The starting design is a 91-residue minibinder modelled against 6-carboxy-5,6,7,8-tetrahydropterin synthase from Microvirga ossetica. It meets the target through its fourth and fifth helices, the loop between them and its C-terminal tail. All structures here are predictions, and effects on binding are computed from them rather than measured.

Target sequence: MKTYCEFTFDAAHSVAPYSGLHGHTFIVKLTFGGAVDEVYGWPVNLYDVENYIKEIKGEHGSGLDHGNLDLNPAIGVASLENVTKYVWKLVKERFPGLEEVELKRGMAGSQEGCIYRGEEAARAGSLAA

Starting binder: LTEYERLMLENIIRVAKDLSGEDRQLLIDAFGDDGQELLDAADRALASGSEADYEALLAASEKVQDFWAGNKIDNYAVWDIAFNLFRDPRQ

Modelled complex:
């Protein structure tokens, strides 16, 4: 069973020397799997996920939303990929059943995205314990 | 001017044209002289369309970008104005 939700946030970033500080609306999709609840049948309680999303988005630029990603040292260079890994790290720590983060930006005809499934997915061909 | 820079400046011109006097003042209060210079340069570039006015707008935009890069903006109204001015024009 896979269950997902989406959210958006507005943030500024730059990638020197290719761009100065500019803004995007980012669209995030979180996909969860693993063992399901015996009563509700879900692999994750989306009400808890939605409450946590509010926390990581923050208010008044304190988190992802309305923030400058370049000022967050945990991201490093705020490339699409490093922002995706940062979202993975935050959500995976709270919800171990997270299997995939997809981060997109742009409009019709020019969307760009990153899909990250963690380091375990990169080693899917080996039975690491 | 690169194609990306020209698209960025055209977005700044369009957004600045549509800003209310109150929103223009919010930008100026937050960004100071750099904010005023950006708005004036955008108005001149709109009026003339000249390469010289576009180059002046590029220089003004870099000052505002540098200020924004170095300073947290926690006022949503001000942040949204800056975000719209500098939204990626390709996206």
């Amino acid at each position: 069973m896979k269950t997902y939700c989406e959210f958006t946030f507005d943030a500024a970033h730059s990638v020197a020397p290719y761009s100065g500080l500019h803004g995007h609306t980012f669209i995030v999709k979180l996909t969860f799997g693993g063992a399901v609840d015996e009563v509700y049948g879900w692999p994750v309680n989306l009400y808890d996920v939605e409450n946590y999303i509010k926390e990581i988005k923050g208010e008044h630029g304190s988190g992802l939303d309305h923030g400058n990603l370049d000022l967050n040292p945990a991201i490093g260079v705020a490339s699409l990929e490093n922002v995706t890994k940062y979202v993975w790290k935050l959500v995976k720590e709270r919800f171990p059943g997270l299997e995939e983060v997809e981060l997109k930006r742009g409009m019709a005809g020019s969307q760009e995205g990153c899909i990250y499934r963690g380091e375990e997915a990169a080693r899917a061909g080996s039975l690491a314990a | 001017l690169t194609e990306y820079e020209r698209l960025m400046l055209e977005n700044i011109i369009r957004v600045a044209k549509d800003l209310s006097g109150e929103d223009r003042q919010l930008l100026i209060d937050a960004f100071g002289d750099d904010g005023q210079e950006l708005l004036d340069a955008a108005d001149r570039a709109l009026a003339s369309g000249s390469e010289a006015d576009y180059e002046a707008l590029l220089a003004a935009s870099e000052k505002v970008q540098d200020f924004w890069a170095g300073n947290k903006i926690d006022n949503y109204a001000v942040w949204d104005i800056a975000f719209n001015l500098f939204r990626d024009p390709r996206q």

On helix 4, binder Gln65 and Trp68 meet target Leu21. On helix 5, binder Tyr76, Trp79 and Asp80 gather around target His66, while Phe83 lies against target Asp10, Gly23 and His24. The tail continues past that histidine toward target Arg105. Mutations below are always in the binder, and each mutant is built on and compared with the running best, initially this design.

The first mutant changes Arg87 to Trp and Gln91 to Asn. Arg87 hydrogen-bonds to target Thr25; Gln91 rests against target His24, Arg105 and Gly106, bonding to the glycine's backbone. Computed binding goes down. Trp87 leans on target Met107 instead, and Asn91 has only a backbone bond to Gly106. The new nonpolar contact apparently does not repay the losses.

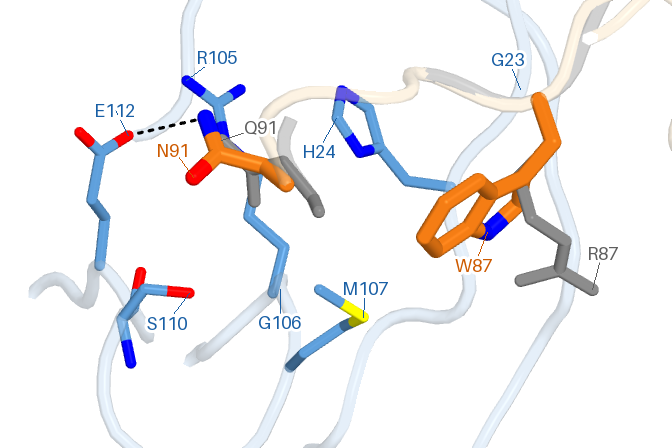
Arg87 to Trp and Gln91 to Asn near target His24, Gly106 and Met107, with old side chains gray, new ones orange and target residues blue. Only one of the repeated predictions is pictured each time, with dashes for its possible hydrogen bonds; the discussion ignores those that don't recur across predictions.

Next come Phe83 to Tyr, at the ring against target Asp10, Gly23 and His24, and Phe86 to Leu, whose backbone pairs with target Gly23. The pair is computed to be strongly unfavorable. Leu86 keeps its pairing and Tyr83 adds hydrogen bonds to target His24 and Thr25, but binder Gln65 and Arg87 lose theirs. The added hydroxyl may compete with Arg87 for Thr25.

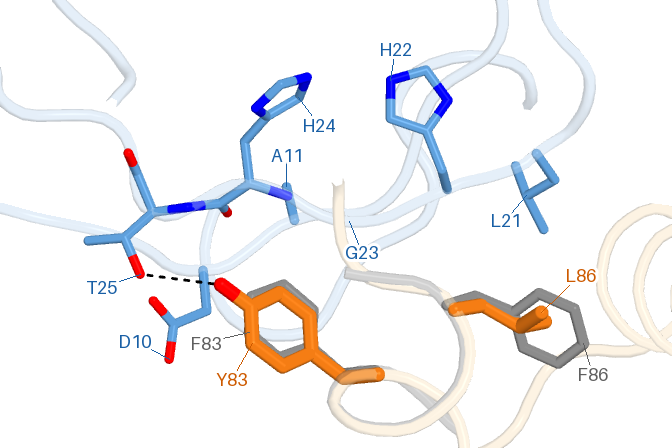
Phe83 to Tyr and Phe86 to Leu beside target Asp10, Gly23, His24 and Thr25.

Asp80 to Leu and Arg87 to Pro replace the hydrogen-bond partners of target His66 and Thr25. Computed binding goes down sharply, and the binder cannot be placed reliably. Neither new side chain can hydrogen-bond, and proline also restricts the backbone; either mutation could be responsible.

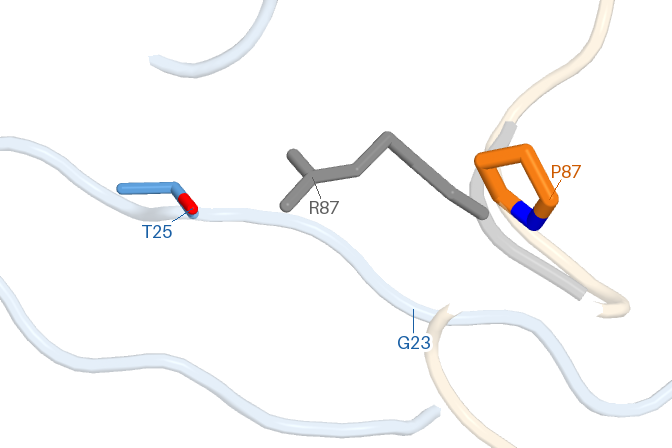
Arg87 to Pro near target Gly23 and Thr25.

Gln65, which bonds to the backbone of target Leu21, becomes Leu, while Gln91, against target His24, Arg105 and Gly106, becomes Trp. This mutant is computed to be unfavorable. Trp91 extends its reach to target Ser110 and Glu112, and Leu65 touches Leu21 without bonding. Broader contact may not offset the missing glutamine hydrogen bonds.

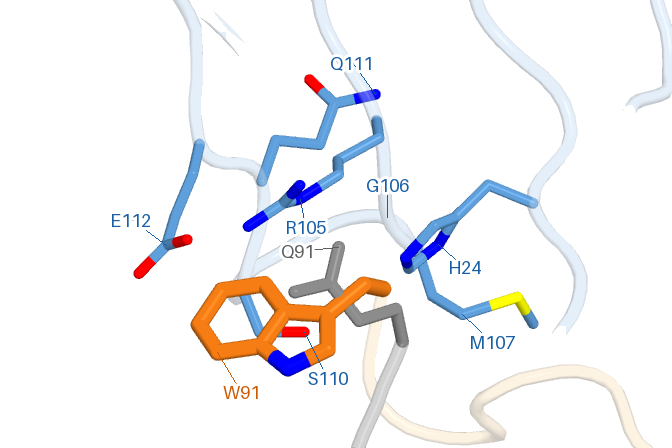
Gln91 to Trp among target His24, Arg105, Gly106, Ser110 and Glu112.

Glu62 to Ala alters a residue with no consistent target contact, and Asp74 to Lys one whose backbone bonds to target His60. Computed binding goes up, making this the running best. Lys74 keeps the bond and also lies against His60, plausibly using its long aliphatic stem. Removing acidic charge could contribute at either position.

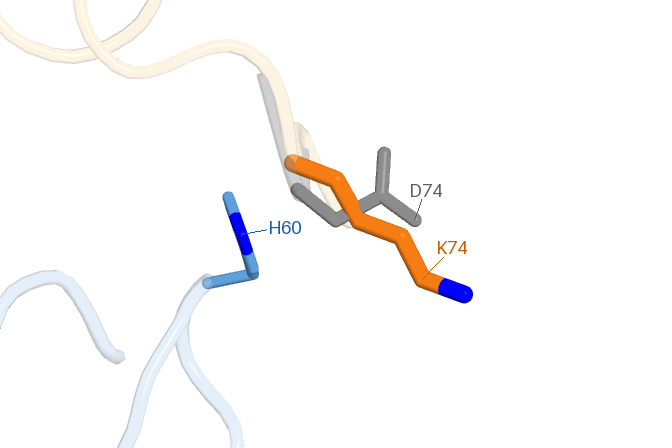
Asp74 to Lys beside target His60.

On helix 4, Trp68 to Ile is paired with Ala69 to His. The tryptophan covers target Ala12 and Leu21; the alanine only grazes target Leu21, Asn68 and Leu71. The result is computed to be very unfavorable, with no dependable binding arrangement. Isoleucine may leave a gap, or histidine may crowd its neighbors.

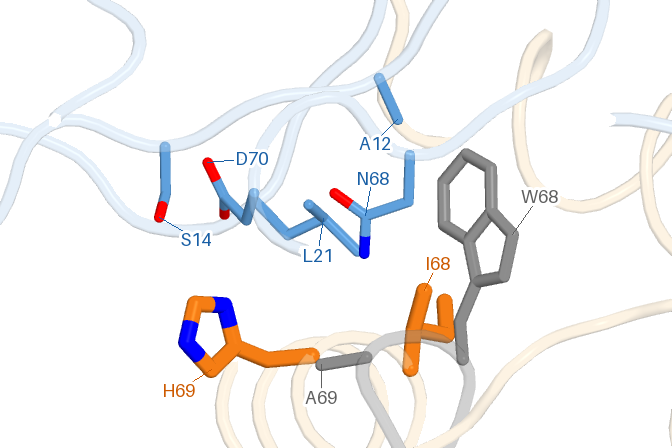
Trp68 to Ile and Ala69 to His near target Ala12, Leu21 and Asn68.

Lys74 to Met and Tyr76 to Leu both alter residues that touch and hydrogen-bond to target His60, the tyrosine also touching target His66. Computed binding goes down steeply. Met74 disengages, and Leu76 meets both histidines without bonding. Losing the polar attachments to His60 is a likely cause.

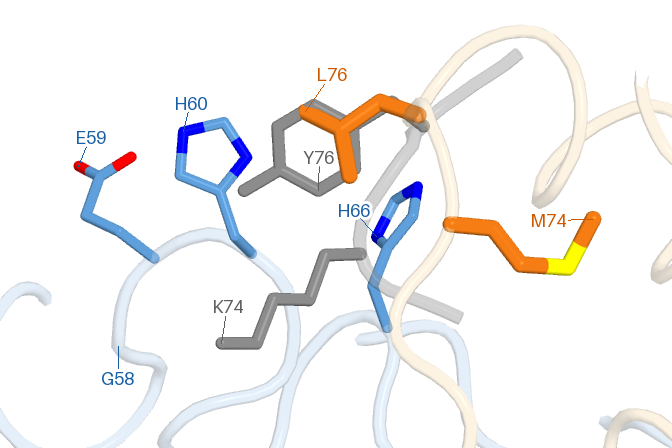
Lys74 to Met and Tyr76 to Leu near target His60 and His66.

The same partners of target His60 now change differently: Lys74 to Glu and Tyr76 to Phe. This combination is computed to be unfavorable. Glu74 only brushes His60, while Phe76 keeps the ring contacts but lacks the bonding hydroxyl. The smaller setback suggests that an aromatic ring preserves some of the fit, though position 74 differs too.

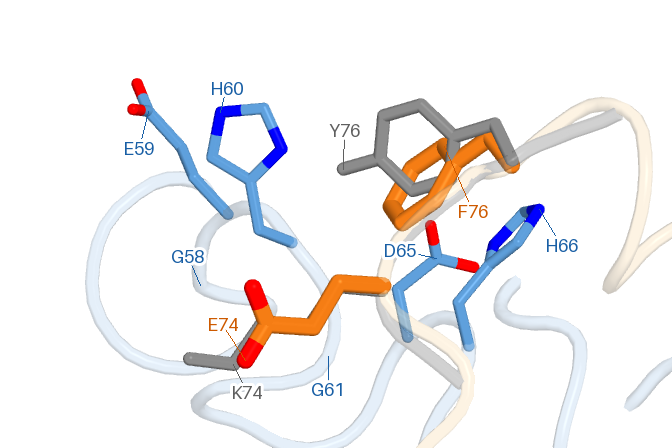
Lys74 to Glu and Tyr76 to Phe near target His60 and His66.

Phe83 to Trp enlarges the ring against target Asp10, Gly23 and His24. With it comes Asp88 to Leu, at a residue touching target His22 and His24 and pairing backbones with Gly23. Computed binding goes far down. Trp83 adds a bond to the backbone of target Ala11, but Leu88 reaches His24 only through a backbone bond, and binder Lys74 leaves target His60. The replacements may shift how the binder sits.

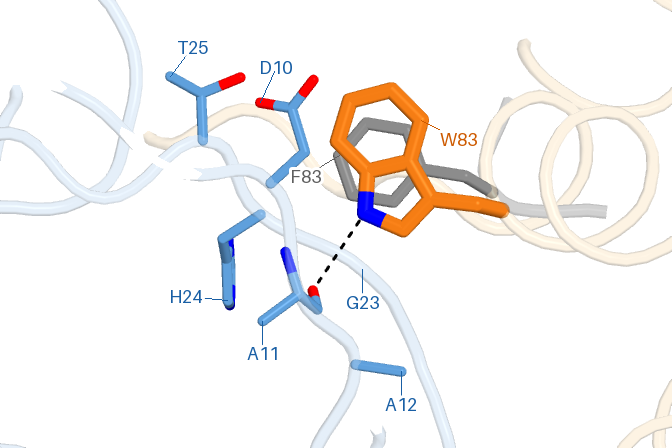
Phe83 to Trp beside target Asp10, Ala11, Gly23 and His24.

Another mutant combines Tyr76 to Phe, at target His60 and His66, with Asp88 to Ile, at target His22, Gly23 and His24. It is computed to be markedly unfavorable. Ile88 behaves like the leucine, and both Phe76 and binder Lys74 are left without bonds to His60. Nonpolar replacements seem poorly suited to these histidine-rich patches.

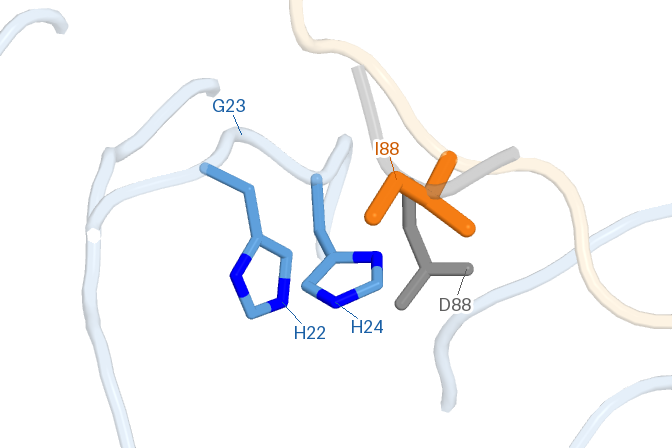
Asp88 to Ile beside target His22, Gly23 and His24.

Tyr4, a helix 1 residue skimming target Ser19 and His22, becomes Phe, and Gln91, now resting on target Gly106, becomes Asn. Computed binding is essentially unchanged, and the running best stays. Phe4 settles against both neighbors; Asn91 touches target Arg105 and bonds through its backbone to target His24. Binder Trp68 loses target Leu21, so gains and losses may cancel.

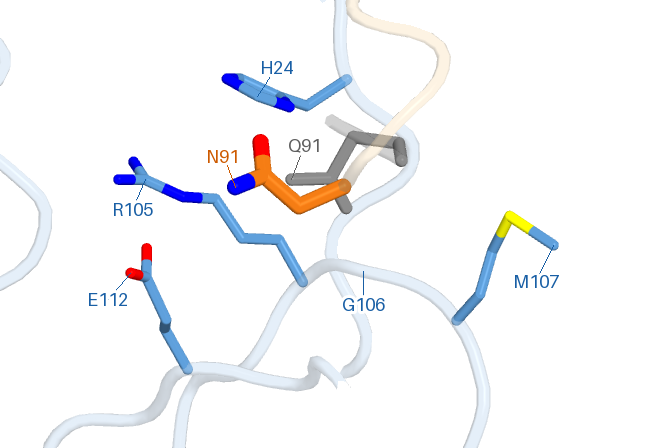
Gln91 to Asn near target His24, Arg105 and Gly106.

In the connecting loop, Lys72 to Met accompanies Lys74 to Met. Lys72 lightly touches target His60, Gly61 and Ser62, while Lys74 holds His60. Down goes computed binding. Met72 finds target Gly67 and Asn68, but Met74 again disengages, suggesting that a long side chain alone does not preserve the hold on His60.

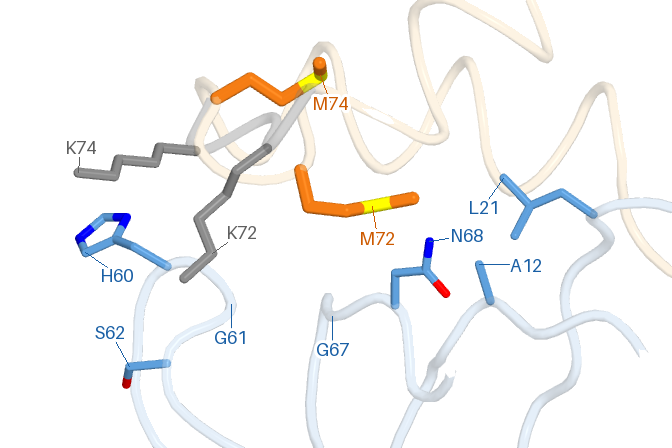
Lys72 to Met and Lys74 to Met near target His60, Gly67 and Asn68.

Leu27 to Phe on helix 2 and Glu37 to Ala on helix 3 involve residues without regular target contact. The pair is computed to be favorable and becomes the running best. Both remain off the interface, yet binder Trp68 gains contact with target His22, and binder Ala69 and Asn71 gain hydrogen bonds to target Asn68 and Gly61, respectively. The effect is presumably indirect, and the contacts do not reveal its cause.

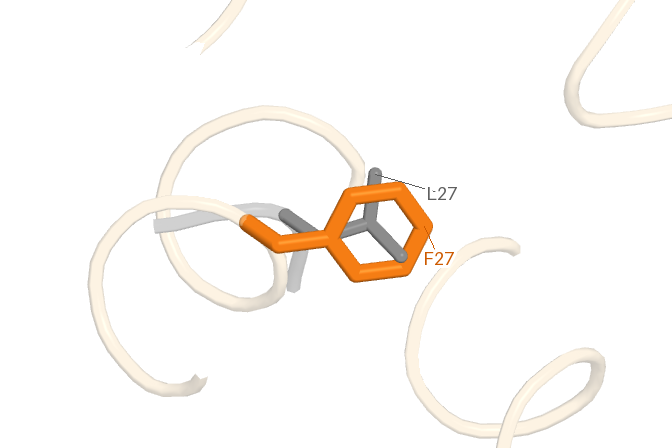
Leu27 to Phe, with no target residue close enough to be drawn.

Asn75 to Asp changes another residue without lasting target contact. It comes with Gln91 to Val, the glutamine now only skimming target Arg105, Gly106 and Met107. Computed binding goes up, and both mutations are carried forward. Val91 nestles against target His24, Arg105 and Glu112, its backbone bonding to His24, and binder Asp88 gains a bond to target His22. A compact branched side chain may seat the tail better, although Asp75, still out of contact, could help indirectly.

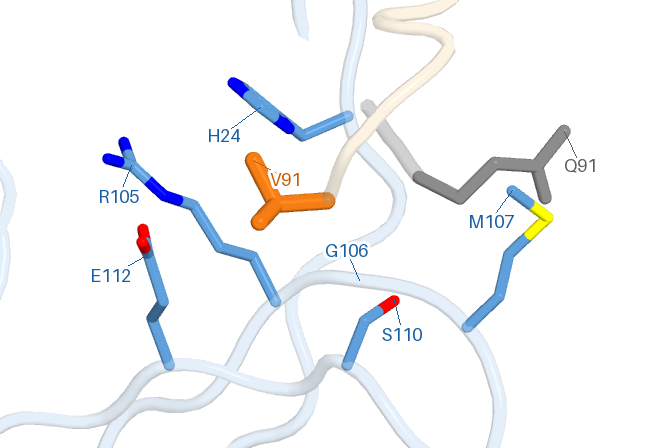
Gln91 to Val among target His24, Arg105 and Glu112.

Next are Asn71 to Asp and Asp80 to Gly. Asn71 bonds to the backbone of target Gly61 and touches target Gly67 and Asn68; Asp80 bonds to target His66 but lies near the like charge of target Asp10. The mutant is computed to be highly unfavorable. Asp71 merely grazes target His60, Gly80 loses contact, and binder Arg87 and Asp88 lose bonds to target Thr25 and His22. Any relief of repulsion seems outweighed, and glycine may also loosen the helix.

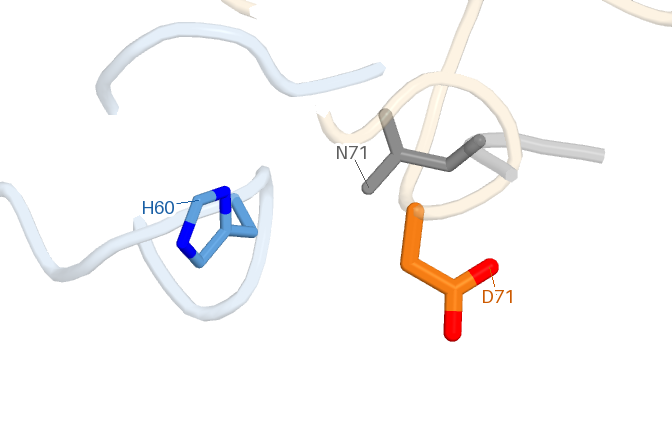
Asn71 to Asp near target His60, with the old binder laid onto the new pose.

Phe86, backbone-paired with target Gly23, becomes Tyr, and Val91, against target His24, Arg105 and Glu112, becomes Ala. Here computed binding goes down. Tyr86 retains the pairing, but Ala91 makes only glancing contacts, suggesting that a methyl group is too small to seat the tail.

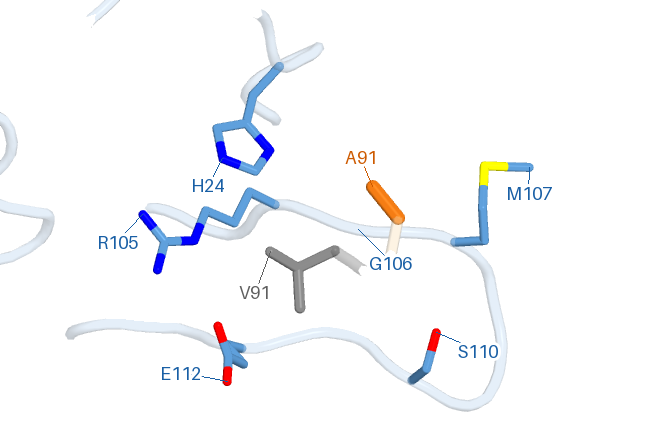
Val91 to Ala near target His24, Arg105 and Glu112.

Phe83 to Ser removes the ring against target Asp10, Gly23 and His24, while Pro89 to Val changes a residue brushing target Met107. These mutations are computed to be strongly unfavorable. Ser83 scarcely reaches the target, Val89 loses touch, and binder Ala69 and Asn71 lose their hydrogen bonds. An unfilled space at position 83 is a plausible cause, though the tail also loses proline's rigidity.

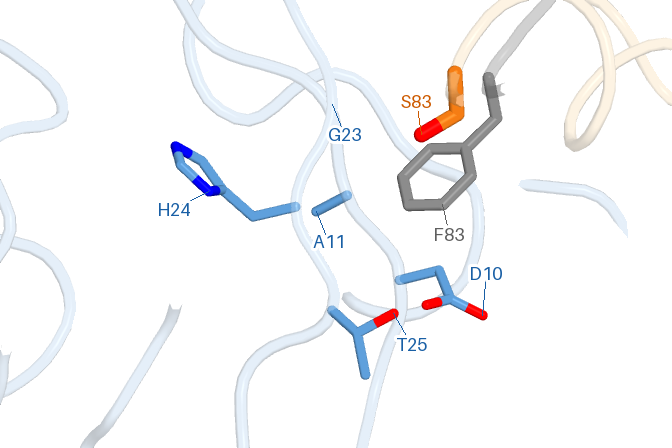
Phe83 to Ser near target Asp10, Gly23 and His24.

Gln65 to Met and Tyr76 to Phe replace side chains bonded to the backbones of target Leu21 and His60, respectively. Computed binding goes down a long way. Both new residues stay in contact without those bonds, and binder Arg87 loses target Thr25. Similar shape evidently does not substitute for the polar groups.

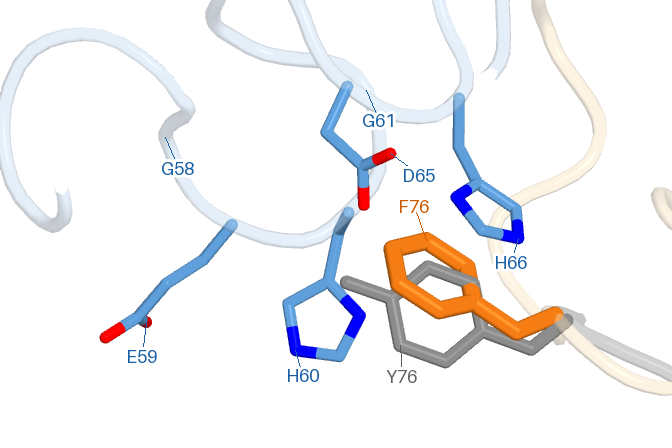
Tyr76 to Phe beside target His60 and His66.

The best design overall carries Leu27 to Phe, Glu37 to Ala, Glu62 to Ala, Asp74 to Lys, Asn75 to Asp and Gln91 to Val. Its computed binding is far above the start, and its interface is confidently predicted.

Final binder: LTEYERLMLENIIRVAKDLSGEDRQLFIDAFGDDGQALLDAADRALASGSEADYEALLAASAKVQDFWAGNKIKDYAVWDIAFNLFRDPRV

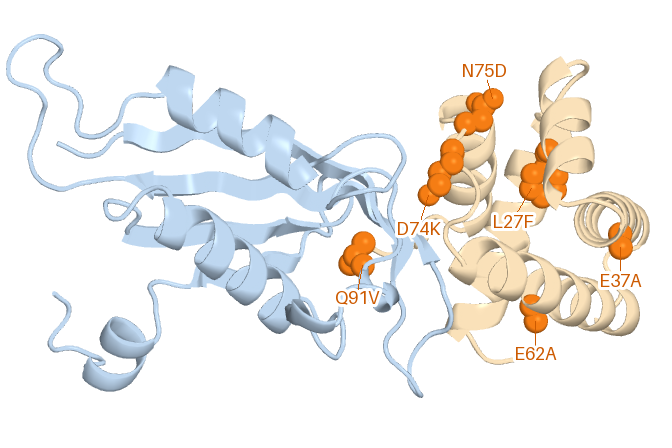
The final complex, with the target pale blue, the binder pale orange and side chains that differ from the start as orange spheres.

For this target, the predictions favor aromatic contacts surrounded by specific hydrogen bonds. The binder's aromatic residues are Trp68 on target Ala12 and Leu21, Trp79 on target Asp10, Ala11 and His66 (never varied here), and Phe83 at target Gly23 and His24. Its polar partners are Gln65 for target Leu21, Asn71 for target Gly61, Lys74 and the Tyr76 hydroxyl for target His60, Asp80 for target His66, Arg87 for target Thr25, and Asp88 for target His22. Binder positions 86 and 88 pair backbones with target Gly23, and a compact valine suits position 91.

The predictions discourage making those polar partners nonpolar, enlarging or shrinking Phe83, and putting either Trp or Ala at position 91. Because every mutation comes in a pair, these preferences are inferences, firmest where a pattern recurs, as with the repeated setbacks when the Tyr76 hydroxyl is removed.